The target is a YlbF family regulator from Eubacteriales, or possibly one domain of it: MSRVEELTKELTEAITDSCEYKRFKEFESEVMKRPDLKRALDDFRRENFRMQYSEDTGDVLSATQELEGQFADIRKQPEVEGYLAAEMELCRMVQEICMSIVEAVDFNMDFLQ

The starting binder is a 66-residue minibinder with three helices: MKELLKLFKEVFDIVTKNFGSNALMILIELIKFEEALKNGDKEKIEEIRKKLERILEKNKKIEKAQ

Folding the sequences together gives this model.
């Protein structure tokens, strides 16, 4: 096993041992126990991603307000609120790790200019 | 490279103020970016950059209206 492979395993173990990961998995489990809640959360995520990815930049305020109103009740439930917060913290950790690796390698990107 | 990574960070910060679910969306784009780097896919990288810029613009409008 190479030095890099060894450190990668240690890093992934540290991530899965972290409080961020454990909190995420705990809330994920609570959401998965309620199929109605999971379905509603998946619907919210799908509509939110659709709104964010749309090439149409007009009416974004109206679309956001409608989405917030439509899913306000589900987003207030402790299981969903905890899940989304824990997901955000775990995503922040993973993103920072990925960005650090890409930055350290410093690929030549002249072709983008 | 540093400009695109700065854009990723800026977009991540503003979208997480509005919705926690958007953190996953940005992470997905970062994963796509790393794969595009592996493949040398210039067109995909530019597509990702433009997508991030649109998301940033939308979320700035949302933040200003609040």
């Amino acid at each position: 096993m190479s030095r890099v492979e060894e450190l990668t395993k240690e890093l992934t173990e540290a991530i899965t041992d972290s409080c961020e990961y454990k909190r995420f998995k705990e809330f994920e489990s609570e959401v998965m126990k309620r199929p109605d809640l999971k379905r509603a959360l998946d619907d919210f995520r799908r509509e939110n991603f659709r709104m964010q990815y749309s090439e149409d930049t007009g009416d974004v305020l109206s679309a956001t307000q409608e989405l917030e109103g439509q899913f306000a009740d589900i987003r207030k439930q402790p299981e969903v609120e905890g899940y989304l917060a824990a997901e955000m913290e775990l995503c922040r950790m993973v993103q920072e790790i990925c960005m650090s690796i890409v930055e350290a390698v410093d690929f030549n990107m002249d072709f983008l200019q | 490279m540093k400009e695109l990574l700065k854009l990723f960070k800026e977009v991540f910060d503003i979208v997480t103020k509005n919705f926690g679910s958007n953190a996953l969306m940005i992470l997905i784009e970062l994963i796509k970016f790393e794969e595009a780097l592996k493949n040398g896919d210039k067109e995909k990288i530019e597509e990702i950059r433009k997508k991030l810029e649109r998301i940033l613009e939308k979320n700035k409008k949302i933040e200003k209206a609040q």

The site is mostly helical. The binder's first two helices lie along a largely nonpolar stretch of the target from Leu84 to Val102, while its second and third meet the region around Gln52 and Tyr53. The binder's first turn sits near the target's Phe44 and Arg75.

All structures and binding changes here are a model's predictions, not experimental observations. Each design makes replacements in the parent, the best binder so far, and is compared with it.

## Positions 19 and 20

Are phenylalanine 19 to glutamate and glycine 20 to lysine likely to strengthen binding? Yes, the predicted gain is large.

In the binder's turn, Phe19 touches the target's Phe44, Thr64, Glu68 and Arg75. Glu19 stays against Phe44 and forms a salt bridge with Arg75. Gly20 only grazes the target's Met88, whereas Lys20 lays its long chain across Leu84, Ala85 and Met88. The binder's Ser21 also gains a hydrogen bond to the target's Arg45. Charge pairing and added surface could both help, and this design becomes the parent.

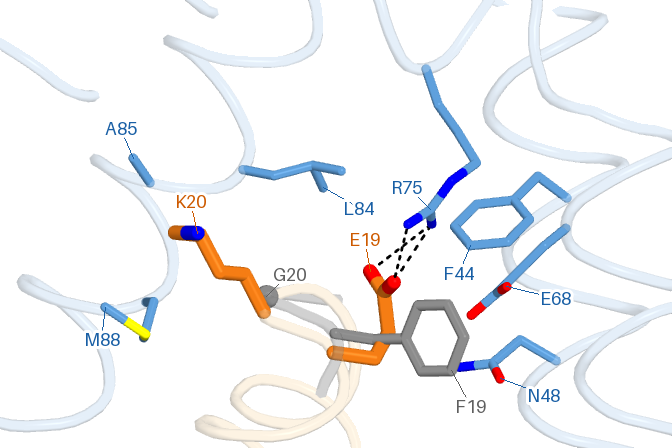
Phenylalanine 19 to glutamate and glycine 20 to lysine, with old side chains gray, new ones orange and target residues, including Phe44, Arg75, Leu84 and Met88, blue. Each close-up shows one of several predicted models, with close polar atoms joined by dashes; the description keeps to bonds found in a majority of the models.

## Positions 5 and 19

If you tried leucine 5 to asparagine with glutamate 19 to alanine, what would you anticipate? The model anticipates a decline in binding.

Leu5, in the first helix, rests against the target's Met99, Val102 and Glu103. Polar Asn5 keeps only Met99, hydrogen bonding to its backbone. Ala19 has no lasting hold on the target, so the Arg75 salt bridge disappears. Either loss could explain the result, and the parent stays.

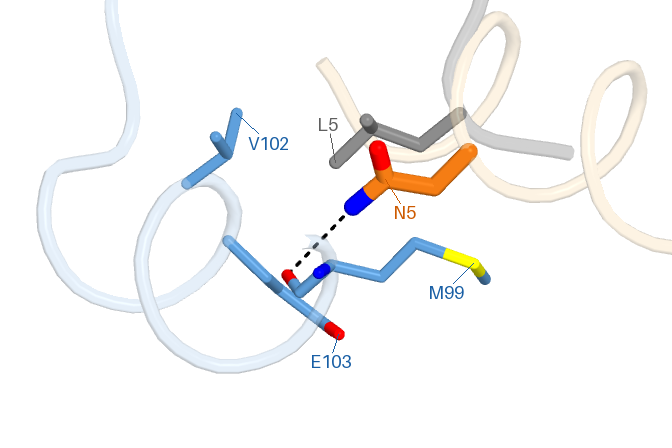
Leucine 5 to asparagine, beside the target's Met99, Val102 and Glu103.

## Positions 19 and 55

What do glutamate 19 to leucine and isoleucine 55 to phenylalanine mean for binding? It is predicted to be reduced.

Leu19 touches the target's Phe44 and Asn48 but cannot pair with Arg75. In the third helix, Phe55 keeps Ile55's contact with the target's Tyr53 and adds Gln52. The extra contact apparently fails to repay the lost salt bridge, though the larger ring may carry its own cost. Neither replacement is kept.

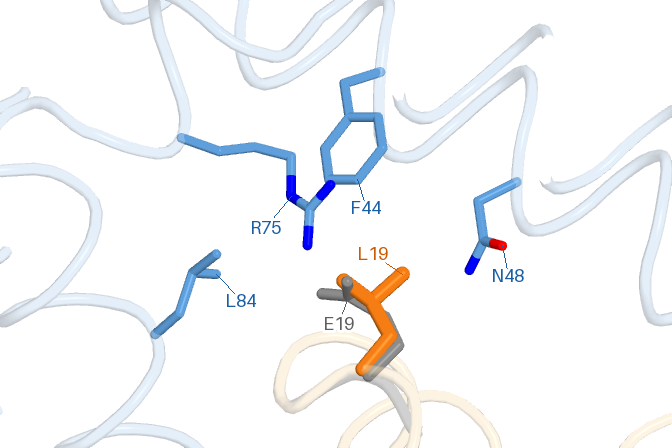
Glutamate 19 to leucine, near the target's Phe44, Asn48 and Arg75.

## Positions 4 and 12

Do leucine 4 to phenylalanine and phenylalanine 12 to valine make this a weaker binder? Yes, weaker by prediction.

Position 4 is marginal: leucine brushes the target's Met109, and phenylalanine finds no regular partner. Phe12, however, lies against the target's Cys91, Arg92 and Gln95, and the short Val12 hardly reaches the last two. Losing the ring's broad surface is the likelier cause. The parent is unchanged.

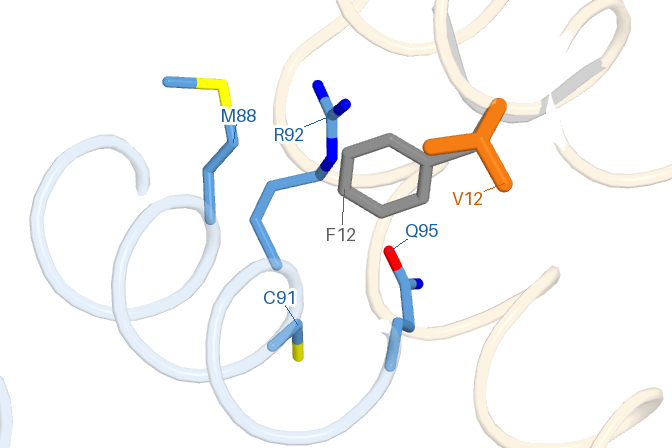
Phenylalanine 12 to valine, facing the target's Cys91, Arg92 and Gln95.

## Positions 20 and 27

If we make lysine 20 to arginine and leucine 27 to tryptophan, do we lose affinity? Yes, computed affinity falls.

Arg20 covers the same target residues as lysine. In the second helix, Leu27 sits on the target's Cys91 and Val94, while Trp27 shifts to Val94, Gln95 and Cys98. The binder's nearby Leu24 also loses Cys91, suggesting that the bulky ring disturbs the fit, although arginine may contribute. We keep the parent.

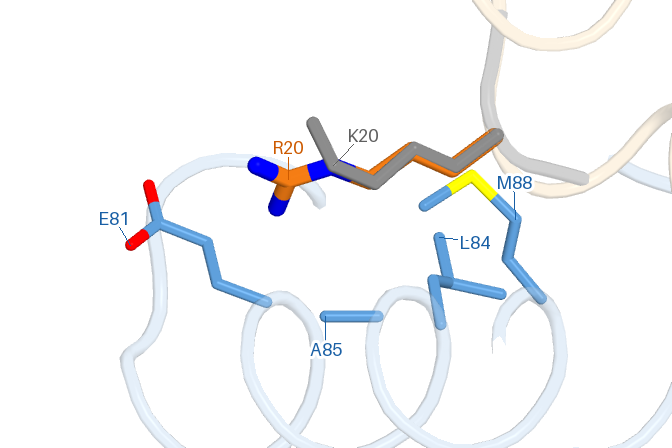
Lysine 20 to arginine, alongside the target's Glu81, Leu84, Ala85 and Met88.

## Positions 12 and 59

Are phenylalanine 12 to leucine and asparagine 59 to leucine likely to strengthen binding? No, they probably weaken it greatly.

Leu12 retains the target's Gln95 but gives up Cys91 and Arg92. In the third helix, Asn59 hydrogen bonds to the target's Gln52, which a leucine side chain cannot do. Weakening two separate parts of the interface may explain the size of the drop. Both replacements are discarded.

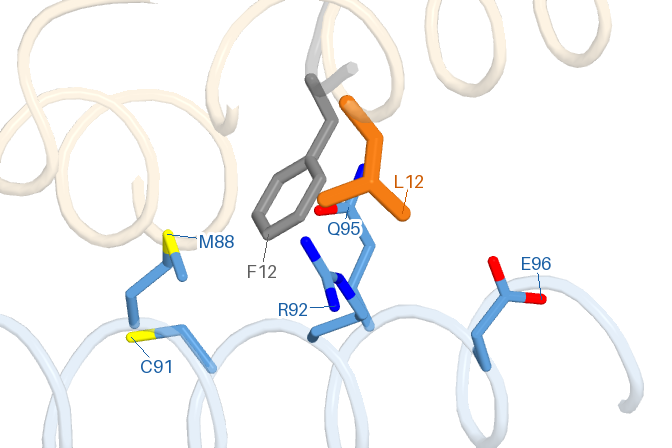
Phenylalanine 12 to leucine, with the target's Cys91, Arg92 and Gln95.

## Positions 16 and 54

What would you expect from threonine 16 to arginine with arginine 54 to phenylalanine? The prediction is a steep decline in binding.

Like Thr16, Arg16 touches the target's Met88, but it brings a positive charge close to the target's Arg92. Phe54 still meets the target's Glu55, without arginine's complementary charge. Both changes look electrostatically unfavorable, and the parent stands.

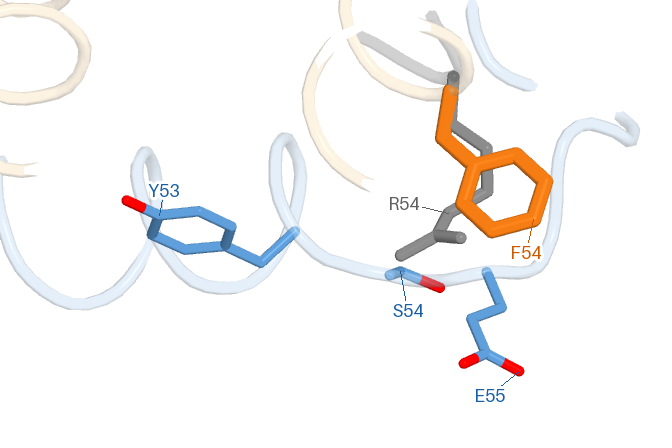
Arginine 54 to phenylalanine, beside the target's Tyr53, Ser54 and Glu55.

## Positions 9 and 45

How do lysine 9 to arginine and isoleucine 45 to leucine affect binding? In the model it is essentially unaltered.

Lys9 skims the target's Gln95 and Met99. Arg9 leans on Met99 and forms salt bridges with Glu96 and Glu103. Leu45 meets the same nonpolar target residues as isoleucine: Met109, Phe111 and Leu112. The new bridges bring no net gain, perhaps because water competes for these charges. The parent is retained.

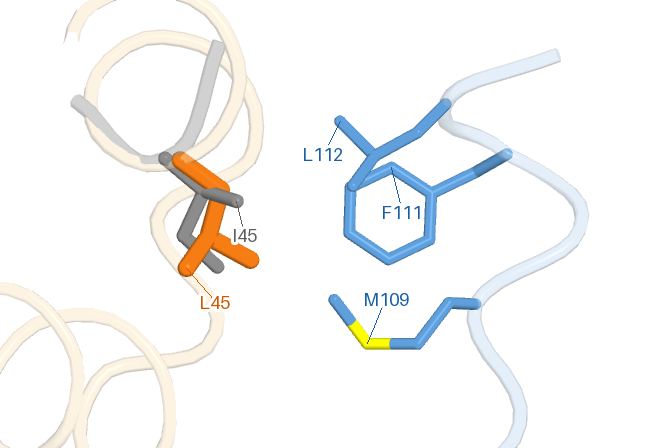
Isoleucine 45 to leucine, against the target's Met109, Phe111 and Leu112.

## Positions 9 and 59

Do lysine 9 to methionine and asparagine 59 to arginine make a weaker binder? Yes, a much weaker one is predicted.

Met9 is as loosely engaged as lysine was. Arg59 loses asparagine's hydrogen bond to the target's Gln52, and the binder's Arg54 gaining a salt bridge to the target's Glu55 does not rescue the design. Leucine at 59 also accompanied a large drop, suggesting that asparagine's short, polar side chain matters. Neither replacement goes forward.

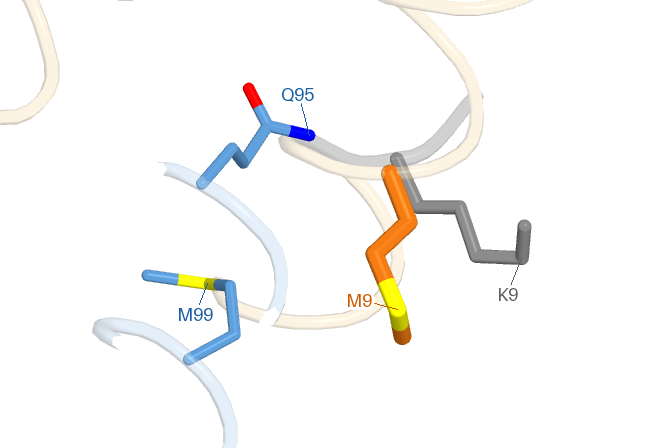
Lysine 9 to methionine, near the target's Gln95 and Met99.

## Positions 16 and 51

Do we lose affinity with threonine 16 to phenylalanine and lysine 51 to leucine? Yes, predicted affinity falls sharply.

Phe16 keeps the target's Met88 and adds Arg92, but the binder's Phe12 loses the target's Cys91. Leu51 rests on the target's Tyr53, as lysine does. Since arginine at 16 also came with a large drop, big side chains may crowd this spot, though neither was tested alone. The parent remains.

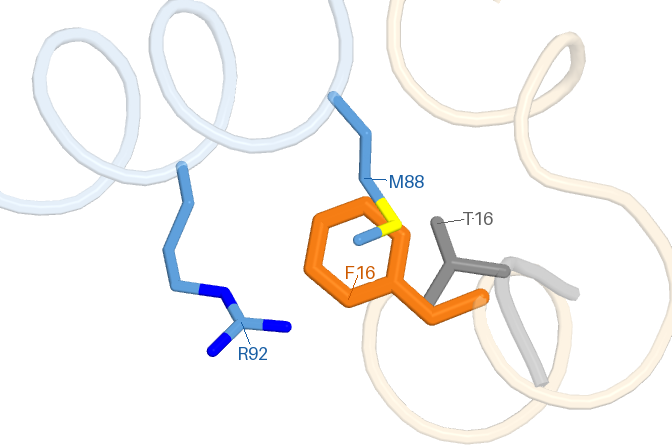
Threonine 16 to phenylalanine, next to the target's Met88 and Arg92.

## Positions 19 and 54

Are glutamate 19 to phenylalanine and arginine 54 to lysine likely to strengthen binding? No, they probably weaken it.

The restored Phe19 spreads over the target's Phe44, Asn48, Thr64 and Glu68, and Lys54 makes a salt bridge with the target's Glu55. Yet the bridge to Arg75 is gone, as it was with alanine and leucine at 19. That shared loss suggests charge matters more than surface here. The parent keeps Glu19 and Arg54.

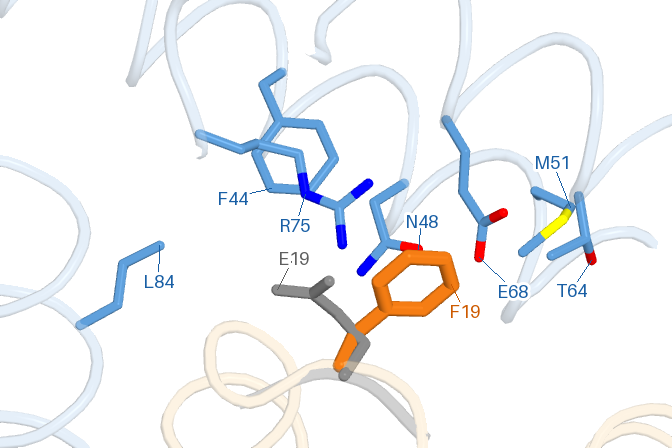
Glutamate 19 to phenylalanine, among the target's Phe44, Asn48, Thr64, Glu68 and Arg75.

## Positions 12 and 46

If you tried phenylalanine 12 to arginine with glutamate 46 to aspartate, what would you anticipate? A decline in predicted binding.

Arg12 keeps the target's Gln95 and forms a salt bridge with Glu96, but leaves Cys91 and Arg92. The binder's Leu5 and Thr16 also lose the target's Met99 and Met88, respectively. Asp46 sits more firmly on the target's Leu112 than glutamate does. As with valine and leucine at 12, the missing ring is the likely problem. The design is set aside.

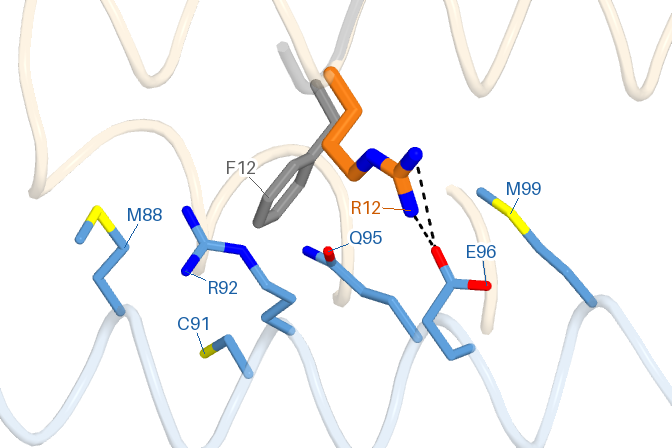
Phenylalanine 12 to arginine, with the target's Cys91, Arg92, Gln95 and Glu96.

## Positions 27 and 29

What is the consequence of leucine 27 to asparagine and glutamate 29 to methionine? Computed binding is about the same.

Asn27 gives up the target's Val94 but stays on Cys91 and hydrogen bonds to its backbone. Met29 still touches the target's Tyr53, without glutamate's hydrogen bond. These changes may offset each other, or both may be mild. With no clear gain, the parent carries on.

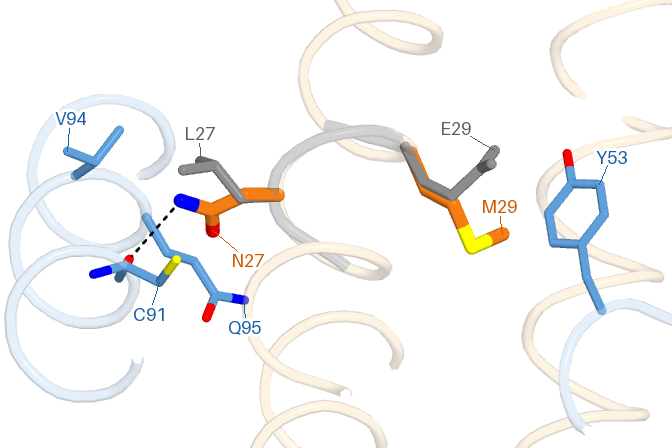
Leucine 27 to asparagine and glutamate 29 to methionine, with the target's Tyr53, Cys91 and Val94.

## Positions 18 and 21

Do asparagine 18 to valine and serine 21 to alanine make a weaker binder? No, the model predicts a stronger one.

Neither residue at 18 engages the target consistently. Ala21 loses serine's hydrogen bond to the target's Arg45 and lightly brushes Phe44, Arg45, Asn48, Phe49 and Leu84. The binder's Asn22 gains contact with the target's Gln52. These contacts do not readily explain the gain, though alanine may stabilize the second helix or suit its partly nonpolar surroundings. This design becomes the parent, with both replacements.

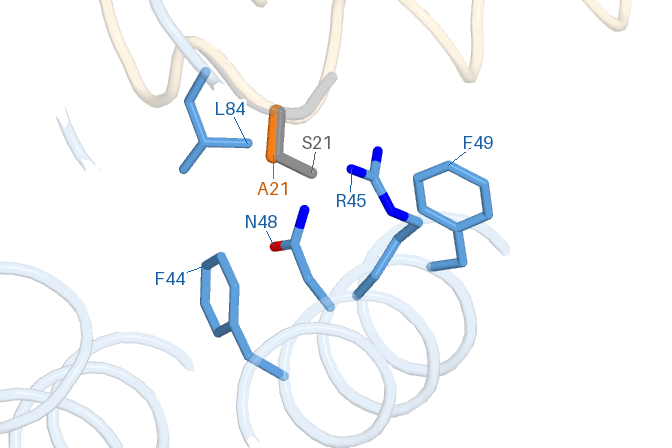
Serine 21 to alanine, surrounded by the target's Phe44, Arg45, Asn48, Phe49 and Leu84.

## Positions 28 and 65

If we make isoleucine 28 to methionine and alanine 65 to serine, do we lose affinity? No, affinity is predicted to hold about steady.

Met28 settles against the target's Phe49, which isoleucine scarcely reaches. Near the binder's end, Ser65 meets the target's Leu61 just as alanine does. The added contact seems worth little, and the parent stays.

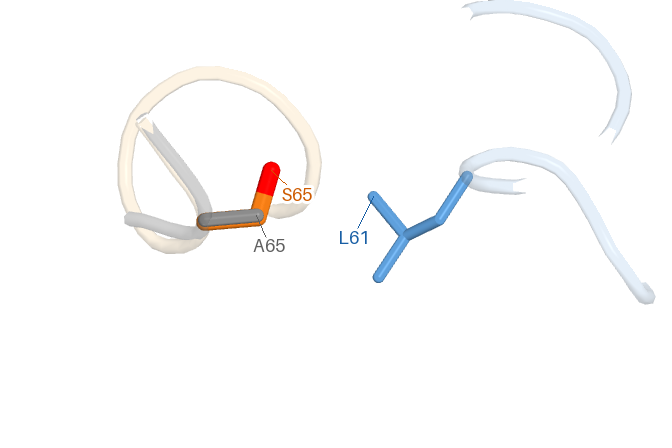
Alanine 65 to serine, beside the target's Leu61.

## Positions 24 and 51

Are leucine 24 to histidine and lysine 51 to leucine likely to strengthen binding? No, they probably weaken it.

Leu24 touches the target's Glu87 and Cys91, while the more polar His24 keeps only Cys91. Leu51 stays on the target's Tyr53, but the binder's Ile55 loses that contact. Histidine may fit poorly, yet Leu51 also appeared in an earlier decline, so either could be responsible. Neither is kept.

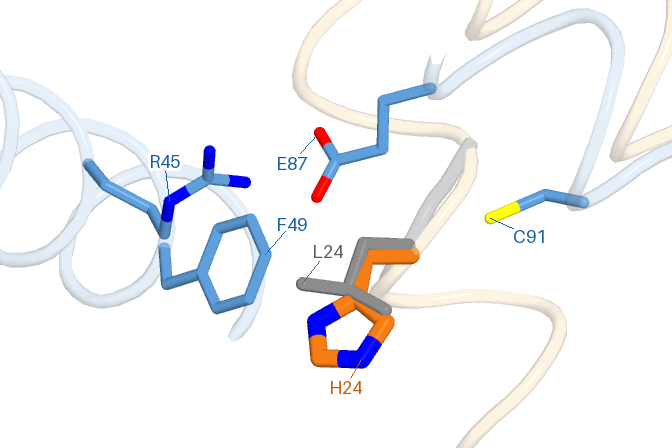
Leucine 24 to histidine, near the target's Arg45, Phe49, Glu87 and Cys91.

## What this target wants

The best design carries Val18, Glu19, Lys20 and Ala21. It is predicted to bind far better than the starting binder, with a confidently modelled interface: MKELLKLFKEVFDIVTKVEKANALMILIELIKFEEALKNGDKEKIEEIRKKLERILEKNKKIEKAQ

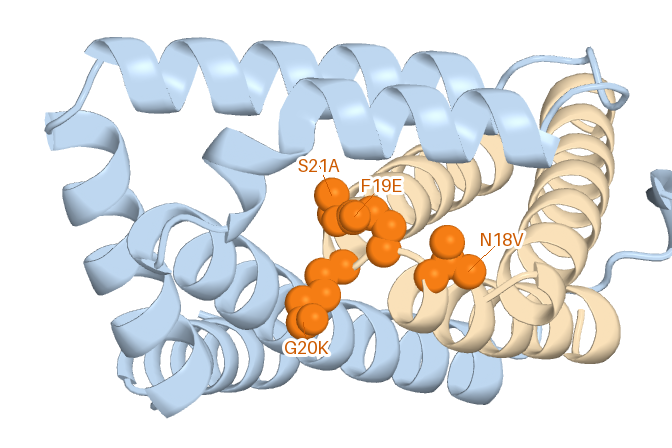
The whole final complex, with the target pale blue, the binder pale orange and side chains that differ from the start as orange spheres.

Because replacements came in pairs, preferences at single positions are inferences. Around the binder's turn, the predictions favor glutamate at 19 to pair with the target's Arg75. They favor lysine at 20, which covers the target's Leu84, Ala85 and Met88 and, in the final model, pairs with Glu81. Alanine at 21 is favored together with valine at 18.

Along the target's nonpolar stretch, the predictions favor an aromatic ring at binder position 12, a small residue at 16, and leucine at 5 and 24. Across the site, they favor asparagine at 59 for its hydrogen bond to the target's Gln52, and positive residues at 51 and 54 near Tyr53 and Glu55. The binder's Met25, Leu30, Leu37 and Lys58 also support the modelled interface but were never varied.

The predictions argue against nonpolar residues at 19, bulk at 16 or 27, positive charge beside the target's Arg92, and giving up Phe12 or Asn59. An extra salt bridge or a broader contact elsewhere does not, by itself, promise a better predicted binder.